# Redesigning a nanobody against a DUF6883 protein

The target is a DUF6883 domain-containing protein from Nitrospiraceae.

Target sequence: MKRSNAARAIVDVRKLRDYCLSREHPRGQHKARVFQSALGWTAASAEEVRRRLLEVVQREEATFLGSDDCGKRYALDFSVHGPAGPVTVRSLWIVRRDEDFPRFASCYIL

Starting nanobody, numbered sequentially along its chain: EVQLLESGGGEVQPGGSLRLSCAASGFTVSTYAMSWYRQAPGKQREWVSIIFTSGNTHYAESVKGRFTISRDNAKNTLYLQMSSLRAEDTAVYYCARGLYKSPIVLEEDLKYWGQGTLVTVKP

The two are predicted to dock like this:
């Protein structure tokens, strides 16, 4: 993934606030519980997490996961200090077929 | 210009106490997350504790309840108060500067490190 394209990355805060960090989302609530227990992240953390994801996507070399009809998929891992020590977060990104920049898809703790 | 200088290490008996100091220059300690790490002979460096600009603190499970991280803003100094010391606490202890005024600190944010101070807990 080219560095100049990563500078145009998009992180929709709703994917954090309303899914990954939402205790009420039917499919995301399990992730949200883990983020809260391991890192203290809640839906209120969403903007700060978004800011850090935008930095991470520019600094780290992504791992290509494959292509499908929607586009090319990538993983970026980073270590975050939590209440009991560092944990690794995997962030998932897509570059859509008709675009040349990454969009944040989801994240979880490894 | 950014410098961190650890001191206060030494030899101590099991169950004893030591206070480590980390004198900072070139920046204001209270505006950064600050952390302690340690490295025992032949082992990888491991995280011990962090204090955020908010004053929130976190500890490795192995030191929780025995070690206390703090700072003195007037002296621009970070501290690690160690008590109930054990042989496995023997290591070189390092302080590190994390991120400016952020509640989320990545390991890659730790760019500035001190030279270390040796703590030896006698058998």

Every structure and binding effect described here is a computed prediction rather than a measurement.

## 1. H58N

His58, in the binder's CDR2, rests against Gly82 and Pro83 in a target loop. As a result of H58N, predicted affinity decreases sharply. The variant has no reliable bound structure to explain why it fails in this background. The starting design remains the incumbent, the best so far.

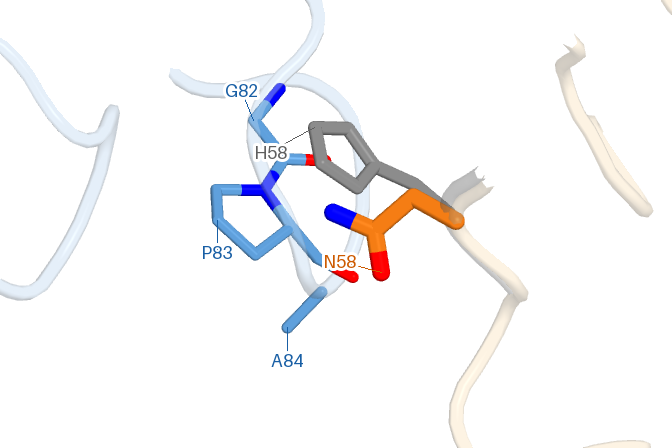
H58N overlaid on the earlier pose, with the old side chain gray, the new one orange, and target Gly82, Pro83 and Ala84 blue. The close-ups each come from a single predicted structure, whose polar contacts are dashed; only those that persist from model to model count as bonds in the text.

## 2. E107S

In CDR3, Glu107 pairs its backbone with target strand residue Ser79 and also touches His81 and Pro86. Given E107S, the variant is expected to fall short of the incumbent in binding. Serine keeps the pairing and adds a hydrogen bond to Ser79, while binder Leu110 settles against His81. Position 107 no longer reaches His81 or Pro86, however, so glutamate's length probably matters.

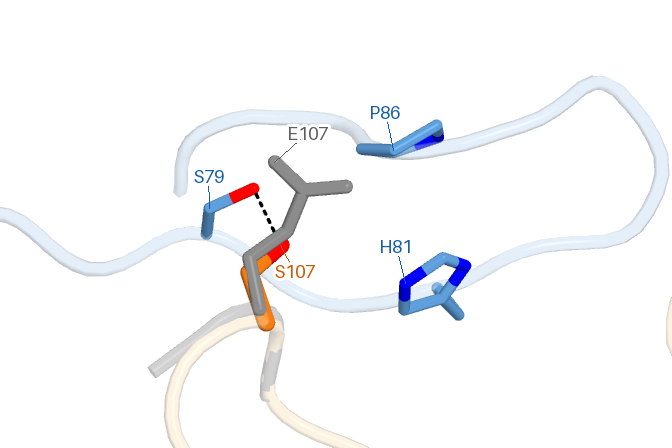
E107S beside target Ser79, His81 and Pro86.

## 3. V105N

CDR3's Val105 lies against target His81, and their backbones share a hydrogen bond. The thing to know about V105N is that it greatly weakens the modelled interaction. No convincing complex emerges. Nonpolar, beta-branched valine may support this strand-like pairing better than polar asparagine does.

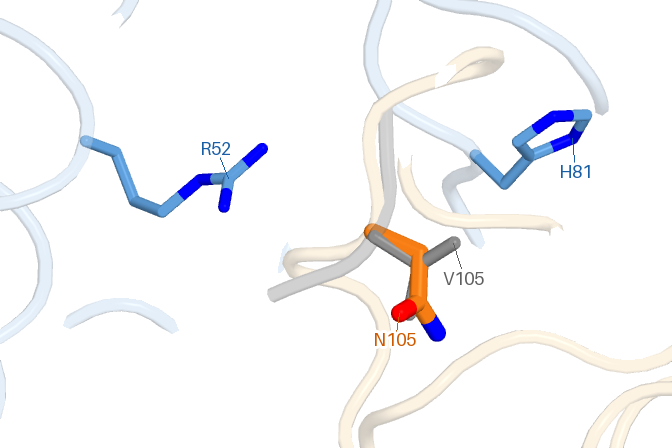
V105N with target Arg52 and His81.

## 4. Y59N

Binder Tyr59, in CDR2, only grazes target Pro83 and Ala84. The short version for Y59N: likely worse binding. The variant's placement is uncertain, and such faint contacts do not explain the loss.

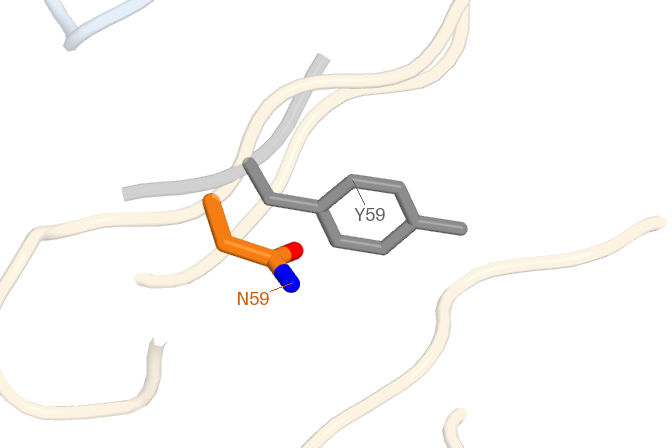
Y59N, with no target residue near enough to draw.

## 5. L110F

Leu110 in CDR3 just brushes target His81. L110F improves predicted binding, and this variant becomes the incumbent. Phenylalanine makes equally marginal contact, while framework Tyr37 loses its hydrogen bond and packing with His81. The contacts leave the gain unexplained.

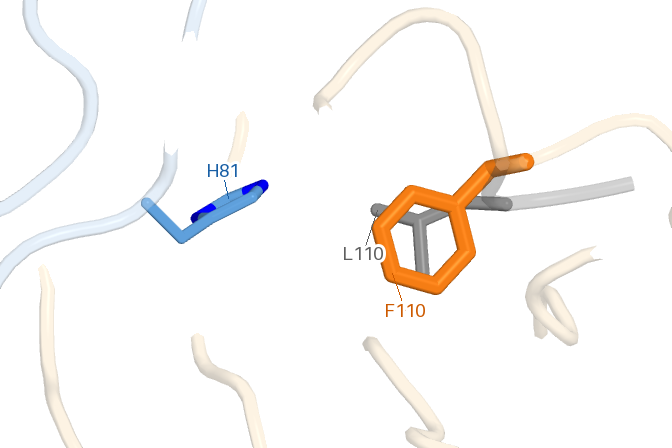
L110F near target His81.

## 6. K101P+F110L

CDR3's Lys101 has no consistent target partner, and Phe110, here returned to leucine, skims target His81. As a result of K101P+F110L, computed affinity drops steeply, with no dependable pose. The reversal undoes an earlier gain and proline may distort the loop, but its own effect is not isolated.

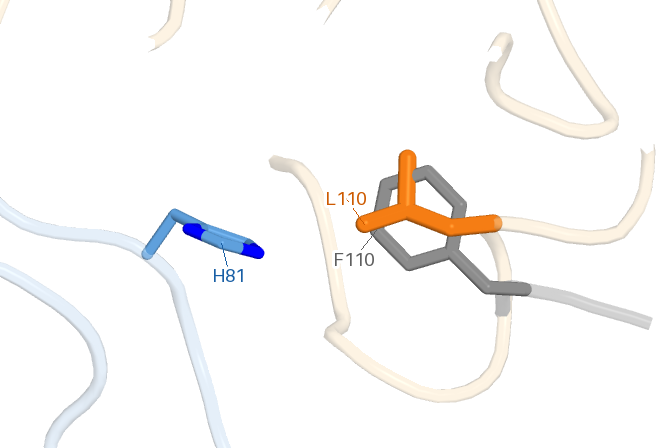
The F110L replacement near target His81.

## 7. D109Y

Binder Asp109 forms salt bridges with Arg52 and Arg59 on a target helix. Given D109Y, the variant is expected to bind far less well than the incumbent. It cannot be placed with confidence. A bulky, neutral ring is probably a poor substitute for a negative charge between two arginines.

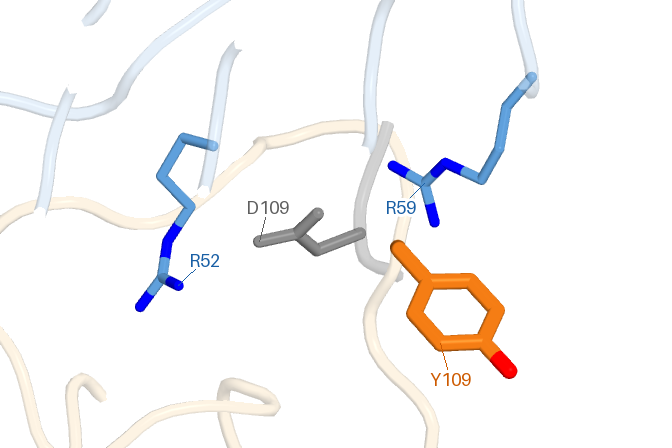
D109Y with target Arg52 and Arg59.

## 8. P103N

Pro103 in CDR3 sits against Glu48 of the target helix. The thing to know about P103N is that it weakens the predicted interaction. Asparagine hardly reaches Glu48, and losing proline's rigid ring may also loosen the loop.

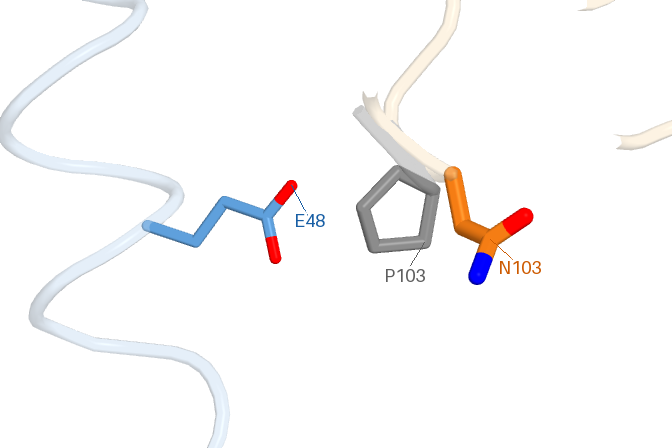
P103N beside target Glu48.

## 9. L106Q

Binder Leu106 nestles against Phe78 and Val80, a hydrophobic patch on the target strand. The short version for L106Q: likely much worse binding. No trustworthy complex is found. Glutamine would presumably bury a polar amide against side chains that cannot hydrogen-bond to it.

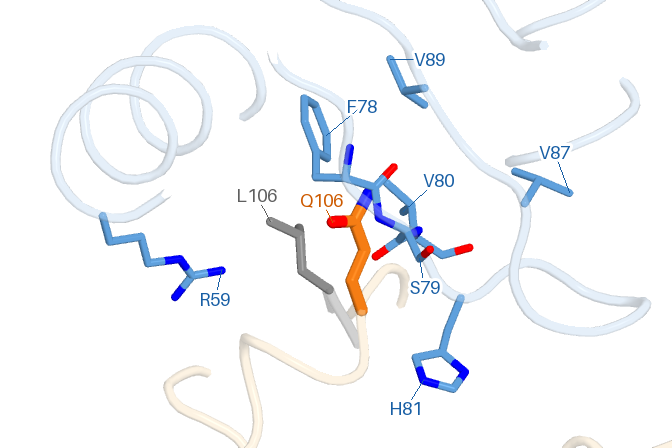
L106Q overlaid on the earlier pose, among target residues including Phe78, Val80, Val87 and Val89.

## 10. I104Y

Binder Ile104 fits among target Trp41, Glu48, Val49 and Arg52, and its backbone hydrogen-bonds to Arg52. I104Y severely weakens predicted binding and leaves the pose unresolved. Tyrosine is probably too large for a niche that suits a compact aliphatic group.

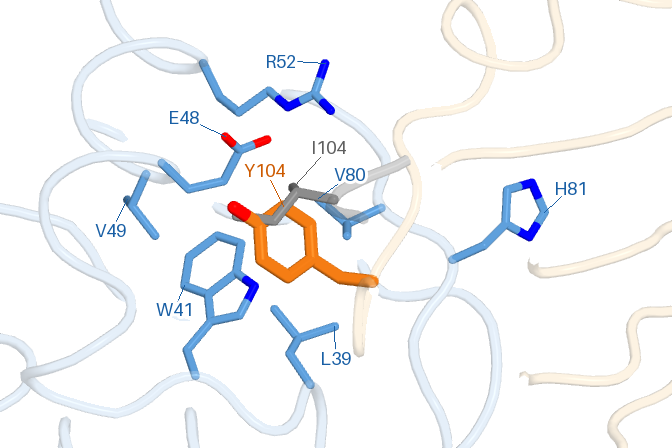
I104Y among target residues including Trp41, Glu48, Val49 and Arg52.

## 11. H58W+D109P

Binder His58 contacts target Gly82 and Pro83, while binder Asp109 bridges the two helix arginines. As a result of H58W+D109P, modelled affinity falls a long way, and no clear pose remains. Losing the salt bridges is a plausible cause, as with D109Y, but tryptophan's bulk or proline's backbone constraint could contribute.

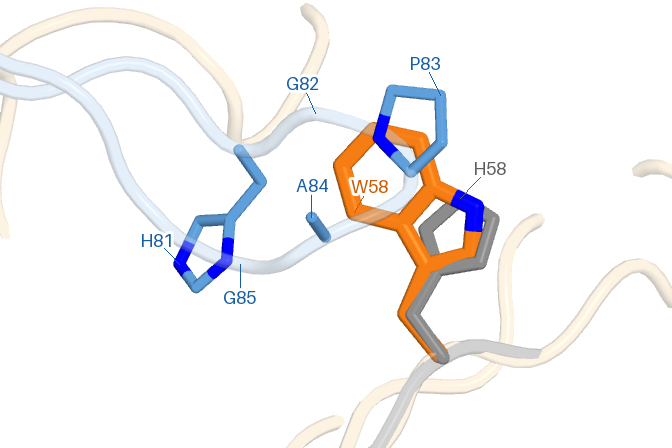
H58W overlaid on the earlier pose, beside target residues His81 through Gly85.

## 12. Y100E+V105L

CDR3's Tyr100 leans on target Glu55, and Val105 pairs with the backbone of target His81. Given Y100E+V105L, the variant is expected to fall far short of the incumbent in binding. Its docking is unreliable. Glutamate may repel Glu55, and leucine lacks valine's beta branch, but neither can be blamed alone.

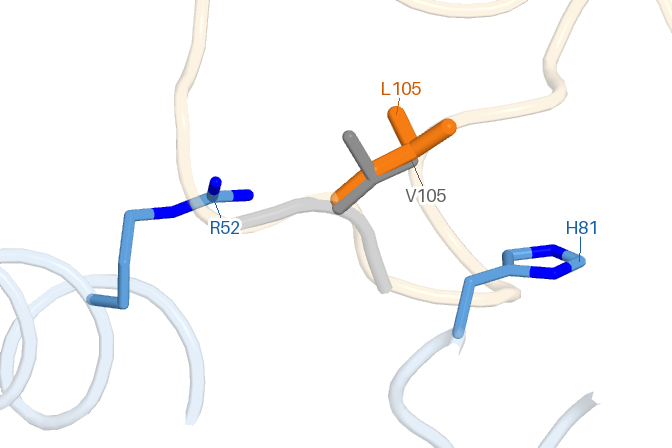
V105L with target Arg52 and His81.

## 13. V105S

Here binder Val105, the backbone partner of target His81, changes alone. The thing to know about V105S is that it weakens the computed interaction. Serine keeps the backbone bond and touches His81, binder Tyr37 regains its hydrogen bond to His81, and binder Leu106 meets target Arg52. These contacts do not explain the loss, though a preference for a nonpolar, beta-branched residue would fit.

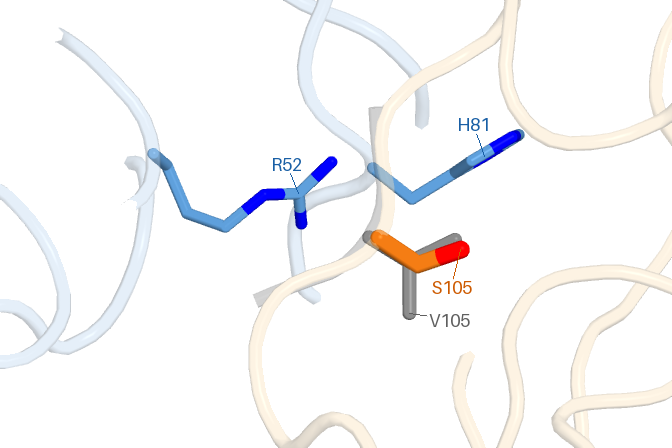
V105S with target Arg52 and His81.

## 14. E107H

The incumbent's Glu107 lies against target Ser79, backbone bonded to backbone. The short version for E107H: likely far worse binding. There is no credible pose to inspect. Since serine also loses here, the site may prefer a long, flexible, acidic side chain.

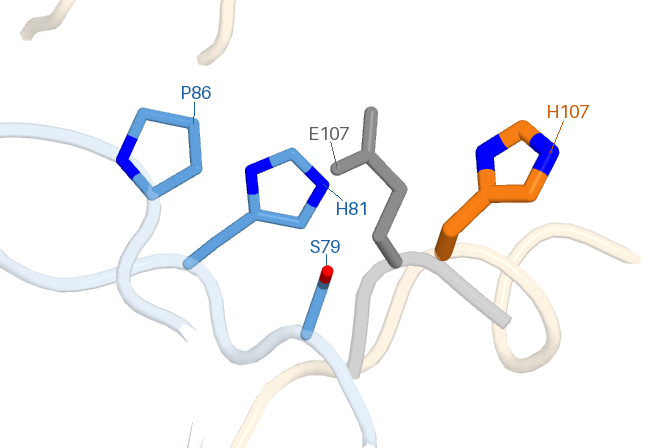
E107H beside target Ser79, His81 and Pro86.

## 15. Y100R

Binder Tyr100 rests on Glu55 of the target helix. Y100R has essentially no effect on predicted binding, so the incumbent stays. Arginine finds no lasting partner despite its complementary charge, while binder Leu106 gains contact with target Arg52. The tyrosine's contact appears dispensable.

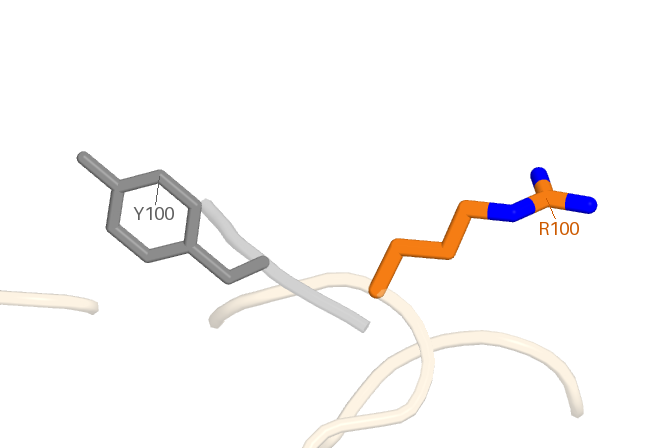
Y100R with the old binder overlaid on the new pose and no target residue near enough to draw.

## 16. G98S+E108S

In CDR3, Gly98 has no persistent target contact. Binder Glu108 touches target Phe78 and hydrogen-bonds to the Ser79 backbone, but sits near the like charge of Glu60. As a result of G98S+E108S, predicted affinity increases, and both replacements carry forward.

Ser108 hydrogen-bonds to target Arg59 and Glu60, and binder Phe52 now meets target His81. Trading repulsion for hydrogen bonds is an attractive explanation. Still, Ser98 could help by shaping the loop, although it makes no steady contact itself.

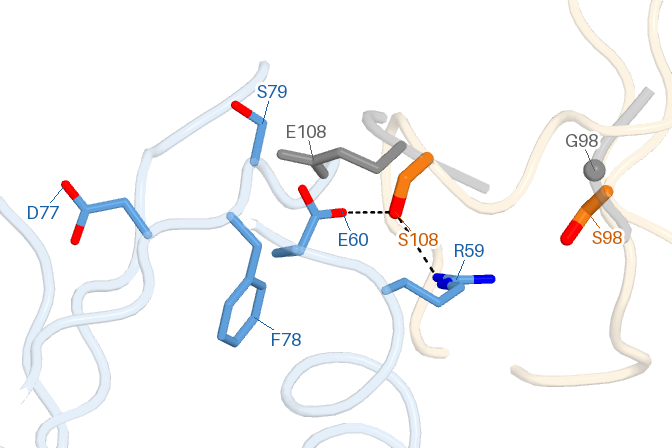
G98S+E108S with target Arg59, Glu60, Asp77, Phe78 and Ser79.

## 17. I104H+S108Y

Binder Ile104 occupies the niche by target Trp41, and Ser108 bonds to target Arg59 and Glu60. Given I104H+S108Y, the variant is expected to trail the incumbent badly in binding. No well-defined complex results. Histidine puts a polar ring in a partly hydrophobic site, and tyrosine may crowd serine's partners, so either could be responsible.

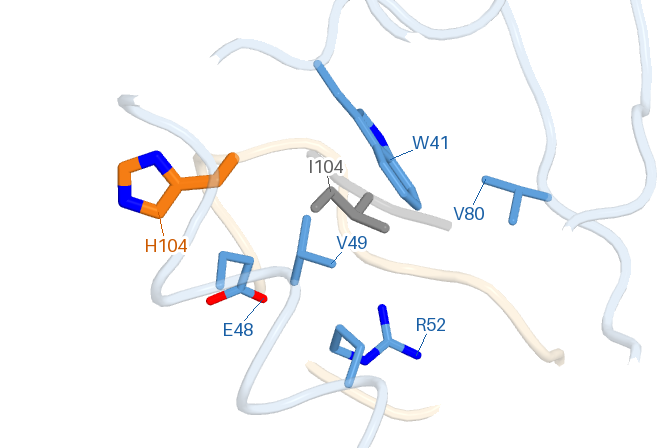
I104H overlaid on the earlier pose, with target Trp41, Glu48, Val49, Arg52 and Val80.

## 18. Y100H+V105I

Binder Tyr100 now contacts target Arg52 and Glu55, hydrogen-bonding to the latter, while Val105 touches and pairs with target His81. The thing to know about Y100H+V105I is that it leaves the predicted interaction about the same, so neither is kept.

His100 retains the Arg52 contact and Glu55 bond. Ile105 keeps the backbone pairing but loses the packing. An aromatic ring at 100 and a beta branch at 105 may preserve enough of the old chemistry.

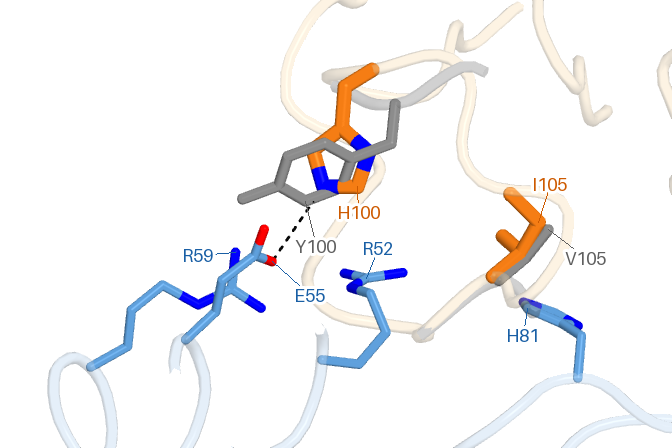
Y100H+V105I with target Arg52, Glu55, Arg59 and His81.

## 19. H58N

In the incumbent, His58 rests on target Pro83 alone. The short version for H58N: likely better binding, and the replacement is kept. Asn58 hydrogen-bonds to the backbone of target Gly82 and Pro83, a job that suits a small amide.

The same replacement fares very poorly in the starting design. The intervening changes may position CDR2 so that these bonds can form, though which of them matters is unknown.

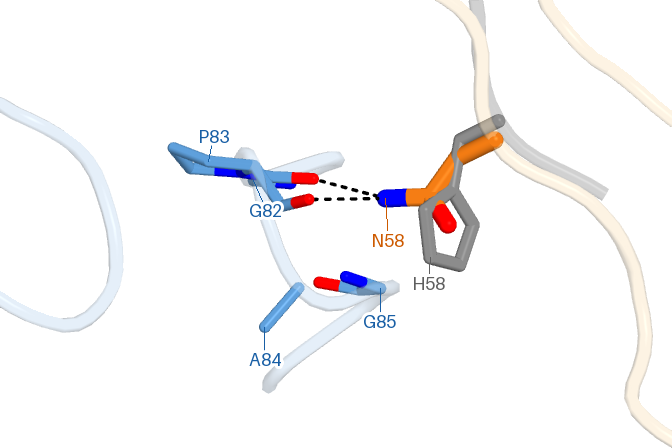
H58N beside target Gly82, Pro83, Ala84 and Gly85.

## The resulting design

The best design carries H58N+G98S+E108S+L110F. It has a confidently modelled interface and is predicted to bind far better than the starting nanobody.

Final sequence: EVQLLESGGGEVQPGGSLRLSCAASGFTVSTYAMSWYRQAPGKQREWVSIIFTSGNTNYAESVKGRFTISRDNAKNTLYLQMSSLRAEDTAVYYCARSLYKSPIVLESDFKYWGQGTLVTVKP

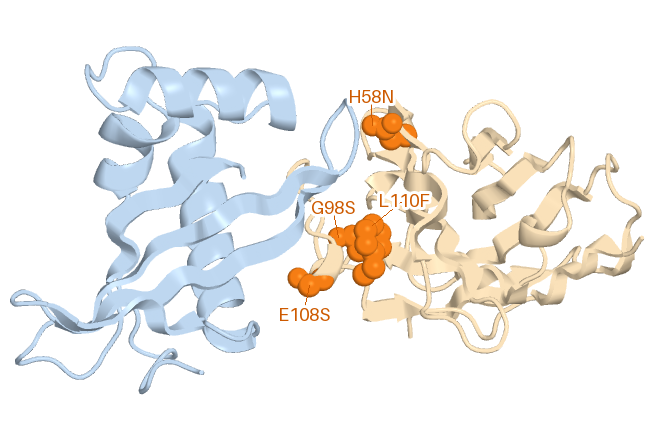
The final complex, with the target pale blue, the binder pale orange and the side chains changed from the start as orange spheres.

## What this target wants

The predictions favor a CDR3 that pairs with the target strand while gripping the neighboring helix. Binder Val105 and Glu107 bond to the backbones of target His81 and Ser79, with a nonpolar, beta-branched residue preferred at 105 and glutamate at 107. Aliphatic side chains anchor the loop: Ile104 by target Trp41 and Glu48, and Leu106 on target Phe78 and Val80. Binder Asp109 supplies the negative charge for target Arg52 and Arg59.

Around that core, the models favor proline at 103, phenylalanine at 110, and serines at 98 and 108, tested only together. With those in place, asparagine at 58 suits the target loop's backbone. Position 100 appears more tolerant.

The predictions argue against rings at 104, polar residues at 105 or 106, and removing the acid at 107 or 109. An acid at 108, close to target Glu60, is probably also best avoided.